# Engineering a Nanobody Against a PqqD Family Protein

The target was a PqqD family protein from Pseudomonadota.

Target sequence: MTCISVRPADGRFLVLSPVWPGEDASVLFDRNSGDYWVITPPARALVQHLVDAARPLPMAELQKHATPPDSPNTSLMIEELSALGILAMG

Starting nanobody, numbered sequentially rather than by an antibody scheme: QVQLVESGGGLVQAGGSLRLSCAASGRTISDYAIGWFRQAPGKEREIVGAIDAGGGRTYYADSVRGRVTISRDYAQNTVYLQMNSLKPEDTAVYYCAALSVVLIPRYVSESNARYWGQGTQVTVSS

Backbone model:
């Protein structure tokens, strides 16, 4: 059983745009800092799931809800989002 | 750890073609957006183009648009840069980089690169 949980980084108020049909991309926006990122649909789905949950989620749950489920790059997405200061792992 | 090795550089006549390869070891690079960059002597390194982690989308800098193609070979864990109609201005050291699994390639910069290759020299003579 992994003890790692994932949440938005402290001080973030994350909001997501819809996926743009012609670009297959979405904007992730932090209302508190004004920072934004243009992200892939899988990354959008991951972040949206965390935002909707409104609580820390286990890594295993995030991997199960990835699109596609158990995507081999889910942990890499979380690591990168953490390195960007968007998510935190605890 | 990912180690990236570029190959395929060399001397080519103006108007010619060249295919560069970016081979990875250690971890599959199919999870990463891959960028190609180049640096001419005395100039800043600049993006040539990129391919997203999913492999369906590509981006090309205006200076090379229409002359280059980026593709992946998943079985060989390799990304290619096909360059056609080469000009002396294309002379540079070319680098591949594993950029991002979350960011759209056209919006990434070299500051987002996680792993870099050593570079391969391309020289285009007139």
């Amino acid at each position: 059983m992994t003890c790692i949980s994932v949440r938005p980084a402290d001080g973030r108020f994350l909001v997501l745009s819809p996926v743009w049909p012609g670009e297959d991309a979405s904007v992730l926006f932090d209302r508190n800092s004004g920072d934004y990122w243009v992200i892939t649909p899988p990354a959008r789905a991951l972040v949206q799931h965390l935002v909707d949950a409104a609580r820390p989620l286990p890594m295993a749950e995030l991997q199960k809800h990835a699109t596609p489920p158990d995507s081999p790059n889910t942990s890499l997405m979380i690591e990168e989002l953490s390195a960007l200061g968007i998510l935190a792992m605890g | 750890q990912v180690q990236l090795v570029e190959s395929g550089g060399g001397l080519v006549q103006a108007g010619g073609s060249l295919r560069l390869s970016c081979a990875a070891s250690g971890r599959t690079i199919s999870d990463y957006a891959i960028g190609w960059f180049r640096q001419a002597p005395g100039k800043e390194r600049e993006i040539v183009g990129a391919i997203d982690a999913g492999g369906g989308r590509t981006y090309y800098a205006d200076s090379v648009r229409g002359r280059v193609t980026i593709s992946r070979d998943y079985a060989q864990n390799t990304v290619y840069l096909q360059m056609n109609s080469l000009k002396p201005e294309d002379t540079a050291v070319y680098y591949c980089a594993a950029l991002s699994v979350v960011l759209i390639p056209r919006y990434v910069s070299e500051s987002n690169a996680r792993y870099w290759g050593q570079g391969t020299q391309v020289t285009v003579s007139s």

All structures and binding outcomes described here were computed, and none was measured.

## Round 1: Ser100Leu and Ile104Arg

When the binder took on Ser100Leu and Ile104Arg, the predicted result was a large loss of binding. In CDR3 of the parent (the best design so far), Ser100 hydrogen-bonded to target Glu80, while Ile104 lay against target Ala25, Val38, Ile39 and Thr40. The variant could not be placed reliably. Losing a hydrogen bond and putting charge on a mostly nonpolar patch were both plausible causes.

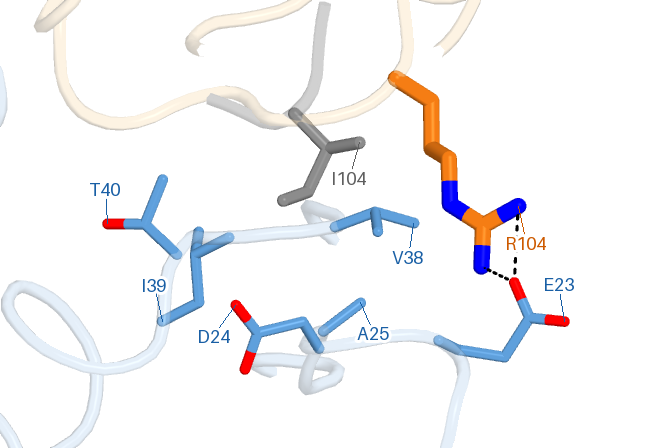
Ile104Arg, with the old side chain in gray, the new in orange, and target residues including Ala25, Val38 and Ile39 in blue. In every panel, a dashed line is a polar contact in that particular model; the text counts only contacts that most of the models share.

## Round 2: Asp31Asn, Val101Ile and Leu103Ala

Within the binder, Asp31Asn, Val101Ile and Leu103Ala sharply decreased predicted affinity. Asp31 in CDR1 had touched target Asn73 and Leu76, Val101 had rested on the target helix at Leu76, Met77 and Glu80, and Leu103 had met target Trp37. No dependable complex emerged. Truncating Leu103 was the least conservative mutation, but its effect was not isolated.

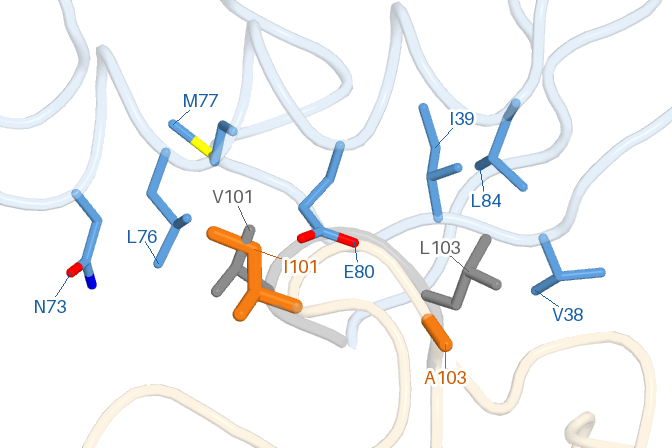
Val101Ile and Leu103Ala with target Val38, Leu76, Met77, Glu80 and Leu84.

## Round 3: Arg27Val and Asp31Gly

With Arg27Val and Asp31Gly in CDR1, the binder was predicted to grip the target about as well as before. Val27 lost the arginine's glancing contact with target Leu76, and Gly31 only grazed target Asn73. These side chains apparently contributed little, and the starting design remained the parent.

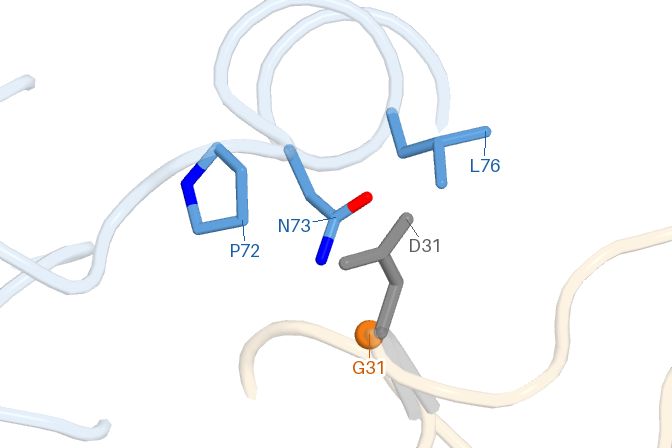
Asp31Gly beside target Pro72, Asn73 and Leu76.

## Round 4: Ser100Tyr and Ile104Tyr

In the presence of Ser100Tyr and Ile104Tyr, modelled binding appeared enhanced. Tyr100 traded the serine's hydrogen bond for packing against target Glu80 and Leu84. Tyr104 kept the isoleucine's contacts, including the backbone hydrogen bond with target Val38, and added packing and a hydrogen bond to target Asp24.

Elsewhere, binder Arg57 gained a salt bridge to target Asp24, and binder Tyr107 reached target Trp20. The broad rings probably covered the surface more fully, although neither could be credited alone. Both were carried forward.

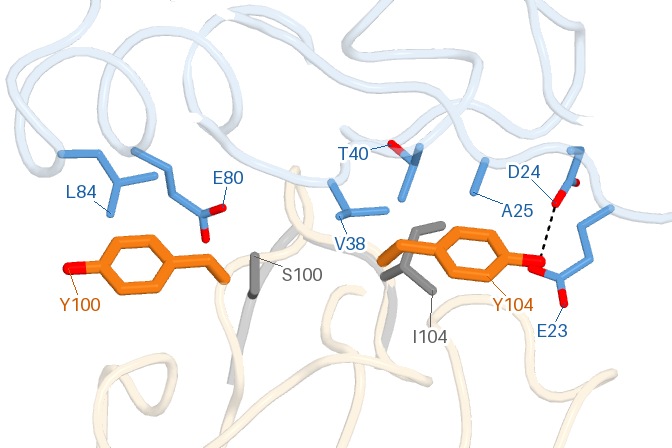
Ile104Tyr and Ser100Tyr with target Asp24, Ala25, Val38, Glu80 and Leu84.

## Round 5: Val101Phe and Pro105Leu

The Val101Phe and Pro105Leu variant was assessed next, and its predicted binding was on par with the parent's. Phe101 stayed on target Leu76 but exchanged packing on Pro72 and Glu80 for Asn73 and Met77. Neither residue at binder position 105 made a lasting contact, and binder Tyr104 lost its hydrogen bond to target Asp24. Gains and losses seemed to cancel, and the parent was kept.

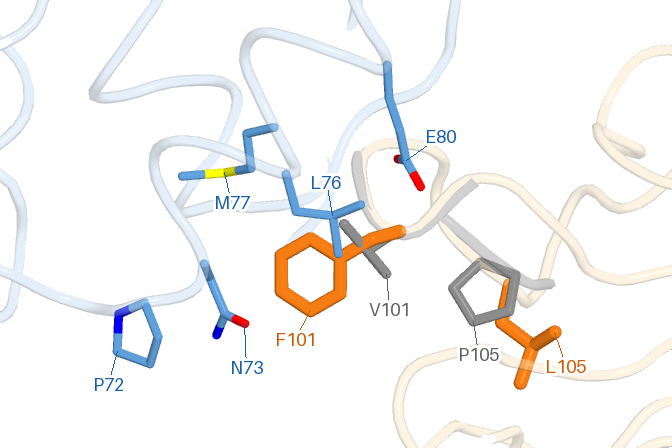
Val101Phe and Pro105Leu with target Pro72, Asn73, Leu76, Met77 and Glu80.

## Round 6: Tyr100Asp and Tyr104Arg

Giving the binder Tyr100Asp and Tyr104Arg resulted in a predicted loss of binding. Asp100 no longer reached target Leu84 and set a negative charge beside target Glu80. Arg104 formed a salt bridge with target Asp24, but this apparently could not offset the likely repulsion and the removal of both rings.

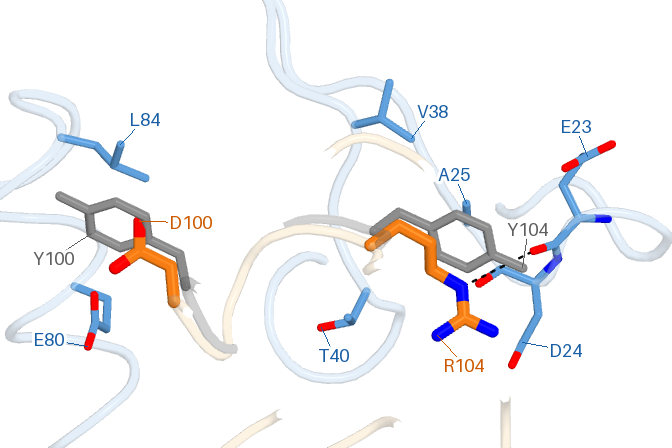
Tyr104Arg and Tyr100Asp with target Asp24, Val38, Glu80 and Leu84.

## Round 7: Ile29Phe, Leu103Phe and Val108Ser

Together, Ile29Phe, Leu103Phe and Val108Ser increased the binder's computed affinity. Phe103 met target Trp37 and Leu84, as leucine had, while binder positions 29 and 108 had no stable contact before or after. Binder Asp31 gained packing on target Leu76, and Tyr104 lost its hydrogen bond to target Asp24. A ring may have suited the target tryptophan better, though indirect effects of the other mutations remained possible. All three entered the parent.

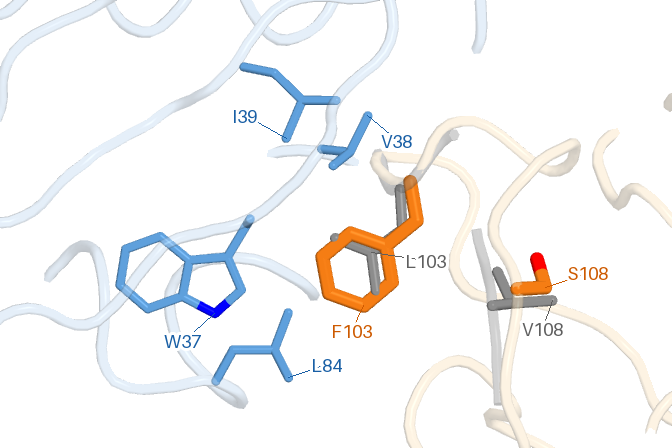
Leu103Phe and Val108Ser with target Trp37, Val38, Ile39 and Leu84.

## Round 8: Tyr100Leu and Val101Phe

With Tyr100Leu and Val101Phe, the binder was expected to hold the target less well. Leu100 touched target Glu80 but not Leu84, and Phe101 spread across target Pro42, Asn73, Leu76 and Met77. The salt bridge from binder Arg114 to target Glu79 disappeared. Since Phe101 had been tolerated in round 5, losing Tyr100 was the likelier cause.

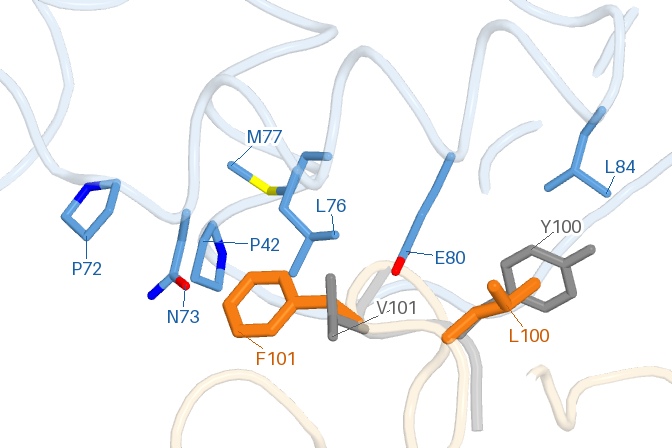
Val101Phe and Tyr100Leu with target Pro42, Leu76, Met77, Glu80 and Leu84.

## Round 9: Tyr104Pro and Tyr107Leu

In the presence of Tyr104Pro and Tyr107Leu, predicted binding appeared greatly diminished, and no reliable arrangement was found. Proline lacks an amide hydrogen and constrains the chain, so it may have broken the backbone pairing with target Val38. Leucine could not reproduce the side-chain hydrogen bond from binder Tyr107 to target Glu23, nor offer a ring to Trp20.

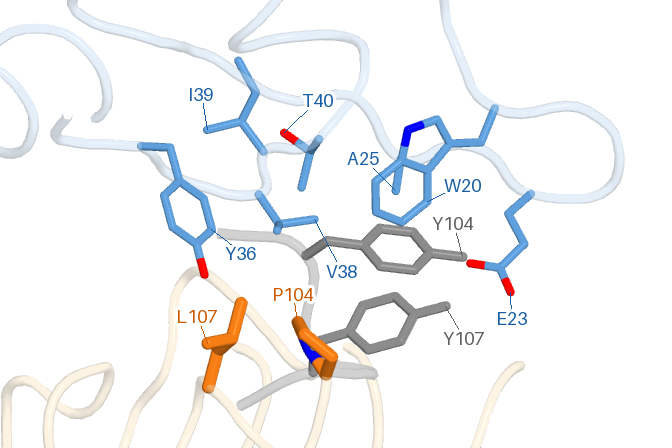
Tyr104Pro and Tyr107Leu laid onto the parent's pose, with target Trp20, Glu23 and Val38.

## Round 10: Tyr32Asp and Arg57Tyr

For the Tyr32Asp and Arg57Tyr variant, computed binding was far weaker than the parent's. Tyr32 in CDR1 had only brushed target Leu76 and Glu80, whereas Arg57 in CDR2 had paired with target Asp24. Neither replacement held a contact, and binder Arg114 lost its bridge to target Glu79. Making the binder more negative probably suited this acidic site poorly.

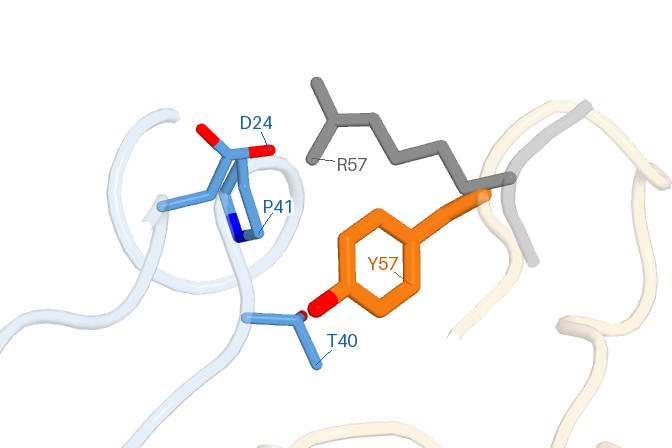
Arg57Tyr, with the parent laid onto the variant's pose, near target Asp24, Thr40 and Pro41.

## Round 11: Asp31Asn and Tyr104Phe

When the binder took on Asp31Asn and Tyr104Phe, predicted binding was essentially unchanged. Asn31 still touched target Leu76. Phe104 preserved the packing on target Asp24, Ala25 and Val38 and the backbone bond, and also reached Ile39. The tyrosine hydroxyl therefore seemed dispensable, but the parent was retained.

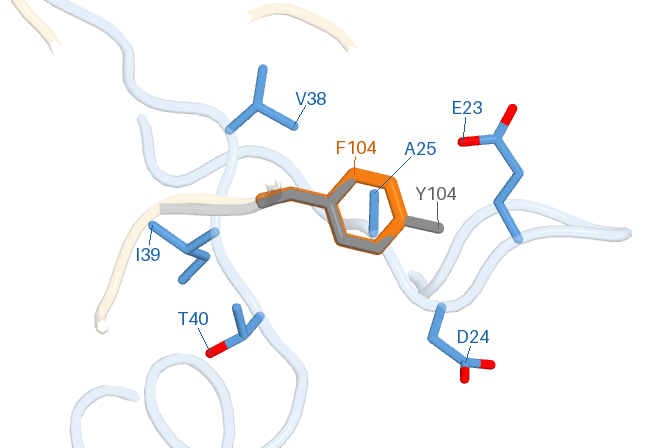
Tyr104Phe with target Asp24, Ala25, Val38 and Ile39.

## Round 12: Arg57Asn, Tyr100His and Tyr104Lys

The combination of Arg57Asn, Tyr100His and Tyr104Lys greatly decreased modelled affinity. Asn57 gave up the salt bridge to target Asp24, and His100 lost target Leu84. Lys104 made its own bridge to Asp24 but lacked the backbone bond with target Val38. As in round 6, a positive charge at binder position 104 did not make up for the accompanying losses.

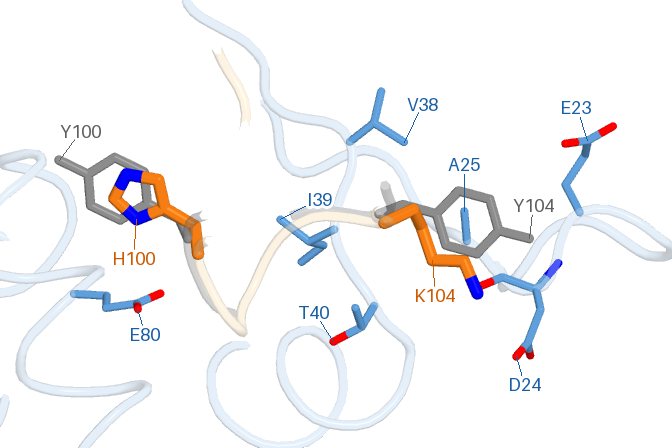
Tyr104Lys and Tyr100His with target Asp24, Val38, Thr40 and Glu80.

## Round 13: Tyr32Leu, Tyr100Leu and Tyr104Leu

With Tyr32Leu, Tyr100Leu and Tyr104Leu, the binder's predicted grip was worse. Leu32 skimmed target Leu76, and Leu100 kept both of the tyrosine's partners. Leu104 lay on target Ala25 and Thr40 but lost Asp24 and Val38, including the backbone bond. This suggested that a ring helped seat CDR3 along the target strand, although the three mutations were not separated.

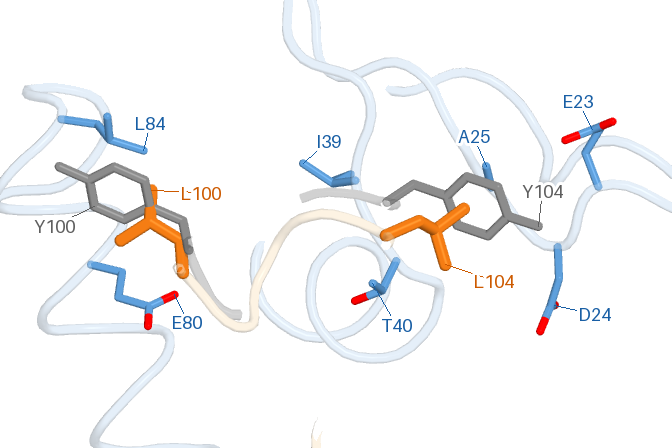
Tyr104Leu and Tyr100Leu with target Asp24, Ala25, Thr40, Glu80 and Leu84.

## Round 14: Tyr107Arg and Arg114Tyr

In the presence of Tyr107Arg and Arg114Tyr, computed binding appeared severely reduced. In the parent's CDR3, Tyr107 engaged target Trp20 and Glu23, while Arg114 formed salt bridges with target Glu79 and Glu80. The variant had no trustworthy bound structure, so the cost of removing either set of interactions could only be inferred.

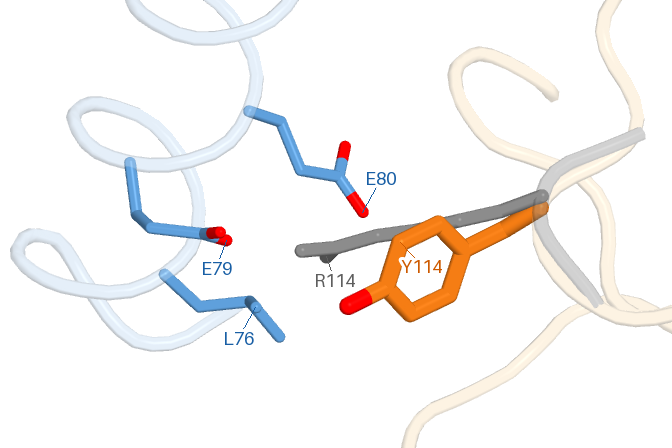
Arg114Tyr laid onto the parent's pose, beside target Leu76, Glu79 and Glu80.

## Round 15: Tyr32Leu and Pro105Leu

The variant assessed here carried Tyr32Leu and Pro105Leu, and its predicted binding was stronger than the parent's. The contacts did not explain this: neither leucine touched the target consistently, and binder Arg114 lost its bridge to target Glu80. Each mutation had appeared earlier in other combinations without a gain. The pair was carried forward.

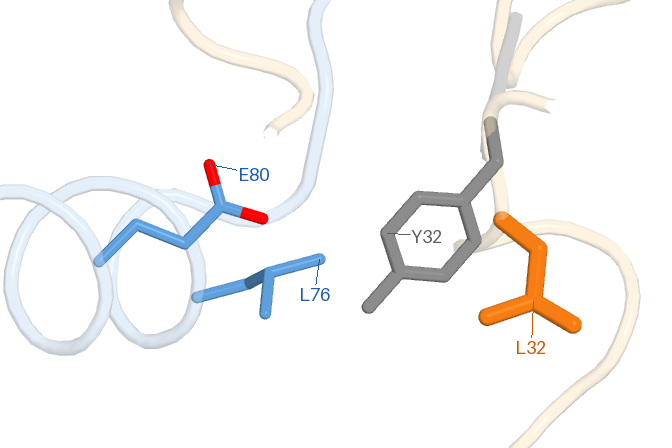
Tyr32Leu with target Leu76 and Glu80.

## Round 16: Tyr100Asn and Phe103Glu

Introducing Tyr100Asn and Phe103Glu led to a large predicted loss of binding, with no convincing placement on the target. The parent's two rings had shared target Leu84, and Phe103 had also covered target Trp37. A small polar residue and a carboxylate were probably poor partners for this hydrophobic patch.

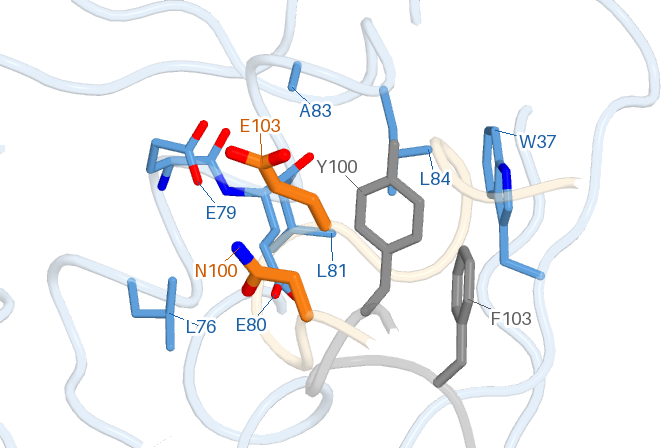
Phe103Glu and Tyr100Asn laid onto the parent's pose, with target Trp37, Glu80 and Leu84.

## Round 17: Arg57Glu and Tyr107Lys

Within the binder, Arg57Glu and Tyr107Lys lowered expected affinity steeply. Arg57 had bridged to target Asp24, and Tyr107 had contacted target Trp20, Glu23 and Val38. Neither new residue found a steady partner, and the binder shifted on the target. Charge reversal near the acidic loop and loss of aromatic packing may both have contributed.

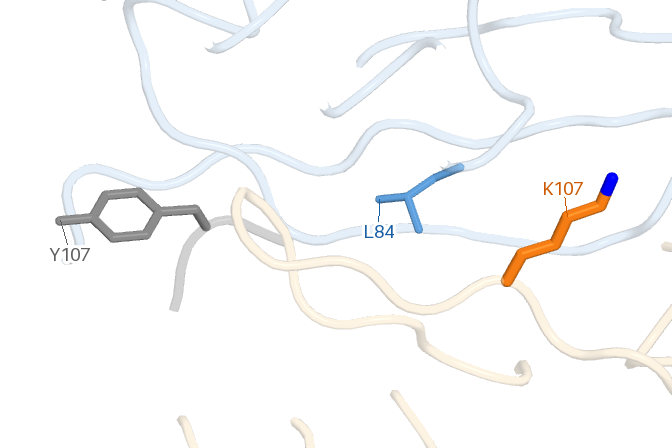
Tyr107Lys, with the parent laid onto the variant's pose and target Leu84 drawn.

## Round 18: Val101Phe and Tyr107Trp

With Val101Phe and Tyr107Trp, the binder was modelled as gripping less tightly. Phe101 again packed against target Asn73, Leu76 and Met77. Trp107 retained target Trp20 and Val38 but not the hydrogen bond to Glu23, and binder Arg57 lost its bridge to target Asp24. Given round 5, a looser hold on this acidic loop seemed the more likely explanation.

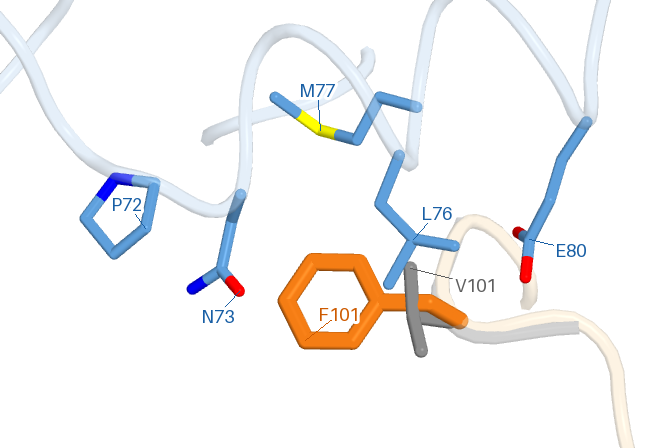
Val101Phe among target Pro72, Asn73, Leu76, Met77 and Glu80.

## Round 19: Ile34Val and Tyr100Leu

In the presence of Ile34Val and Tyr100Leu, predicted binding appeared much diminished. Position 34 in CDR1 made no stable contact either way, and Leu100 still reached target Glu80 and Leu84. Binder Asp31 and Tyr104 lost packing on target Leu76 and Asp24, respectively. These modest changes did not account for the size of the drop, although every variant containing Leu100 had fared worse than its parent.

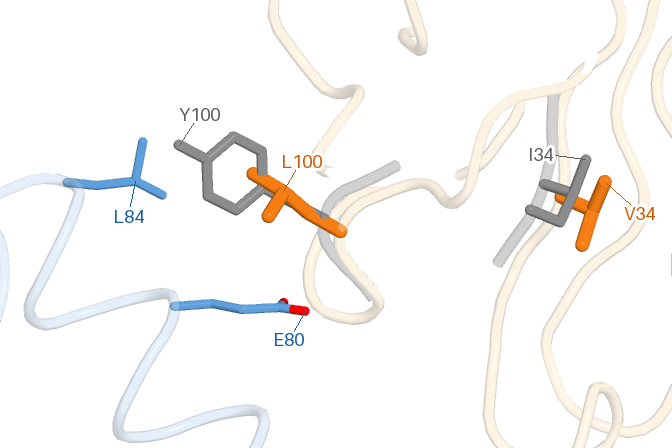
Tyr100Leu and Ile34Val with target Glu80 and Leu84.

## The resulting design and what the target favors

The best design came from round 15 and combined Ile29Phe, Tyr32Leu, Ser100Tyr, Leu103Phe, Ile104Tyr, Pro105Leu and Val108Ser. Its predicted binding was far better than the starting nanobody's, and its interface was modelled with moderate confidence.

Final sequence: QVQLVESGGGLVQAGGSLRLSCAASGRTFSDLAIGWFRQAPGKEREIVGAIDAGGGRTYYADSVRGRVTISRDYAQNTVYLQMNSLKPEDTAVYYCAALYVVFYLRYSSESNARYWGQGTQVTVSS

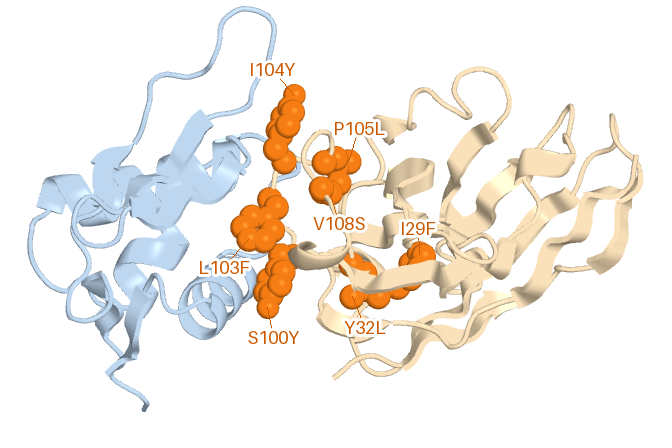
The final complex, with the target in pale blue, the binder in pale orange, and side chains that differ from the start as orange spheres.

The predictions favored a CDR3 rich in aromatic residues: tyrosine at 100 against target Glu80 and Leu84, phenylalanine at 103 against Trp37 and Leu84, tyrosine or phenylalanine at 104 over Asp24, Ala25 and Val38, and tyrosine at 107 reaching Trp20 and Glu23. Valine sufficed at binder position 101. Binder Val102, never mutated, packed on target Ala43, Met77 and Leu81, and the backbones of binder residues 102 and 104 paired with target Thr40 and Val38. Around this core, binder Arg57, Arg106 and Arg114 matched target Asp24, Glu23 and Glu79, respectively.

The predictions disfavored variants that replaced Tyr100 or Tyr107, put a small or charged residue at 103, gave up the ring at 104, or removed Arg57 or Arg114. Because mutations were always tested in groups, these preferences were inferences, but together they pointed to aromatic packing and intact backbone pairing, bordered by positive charge.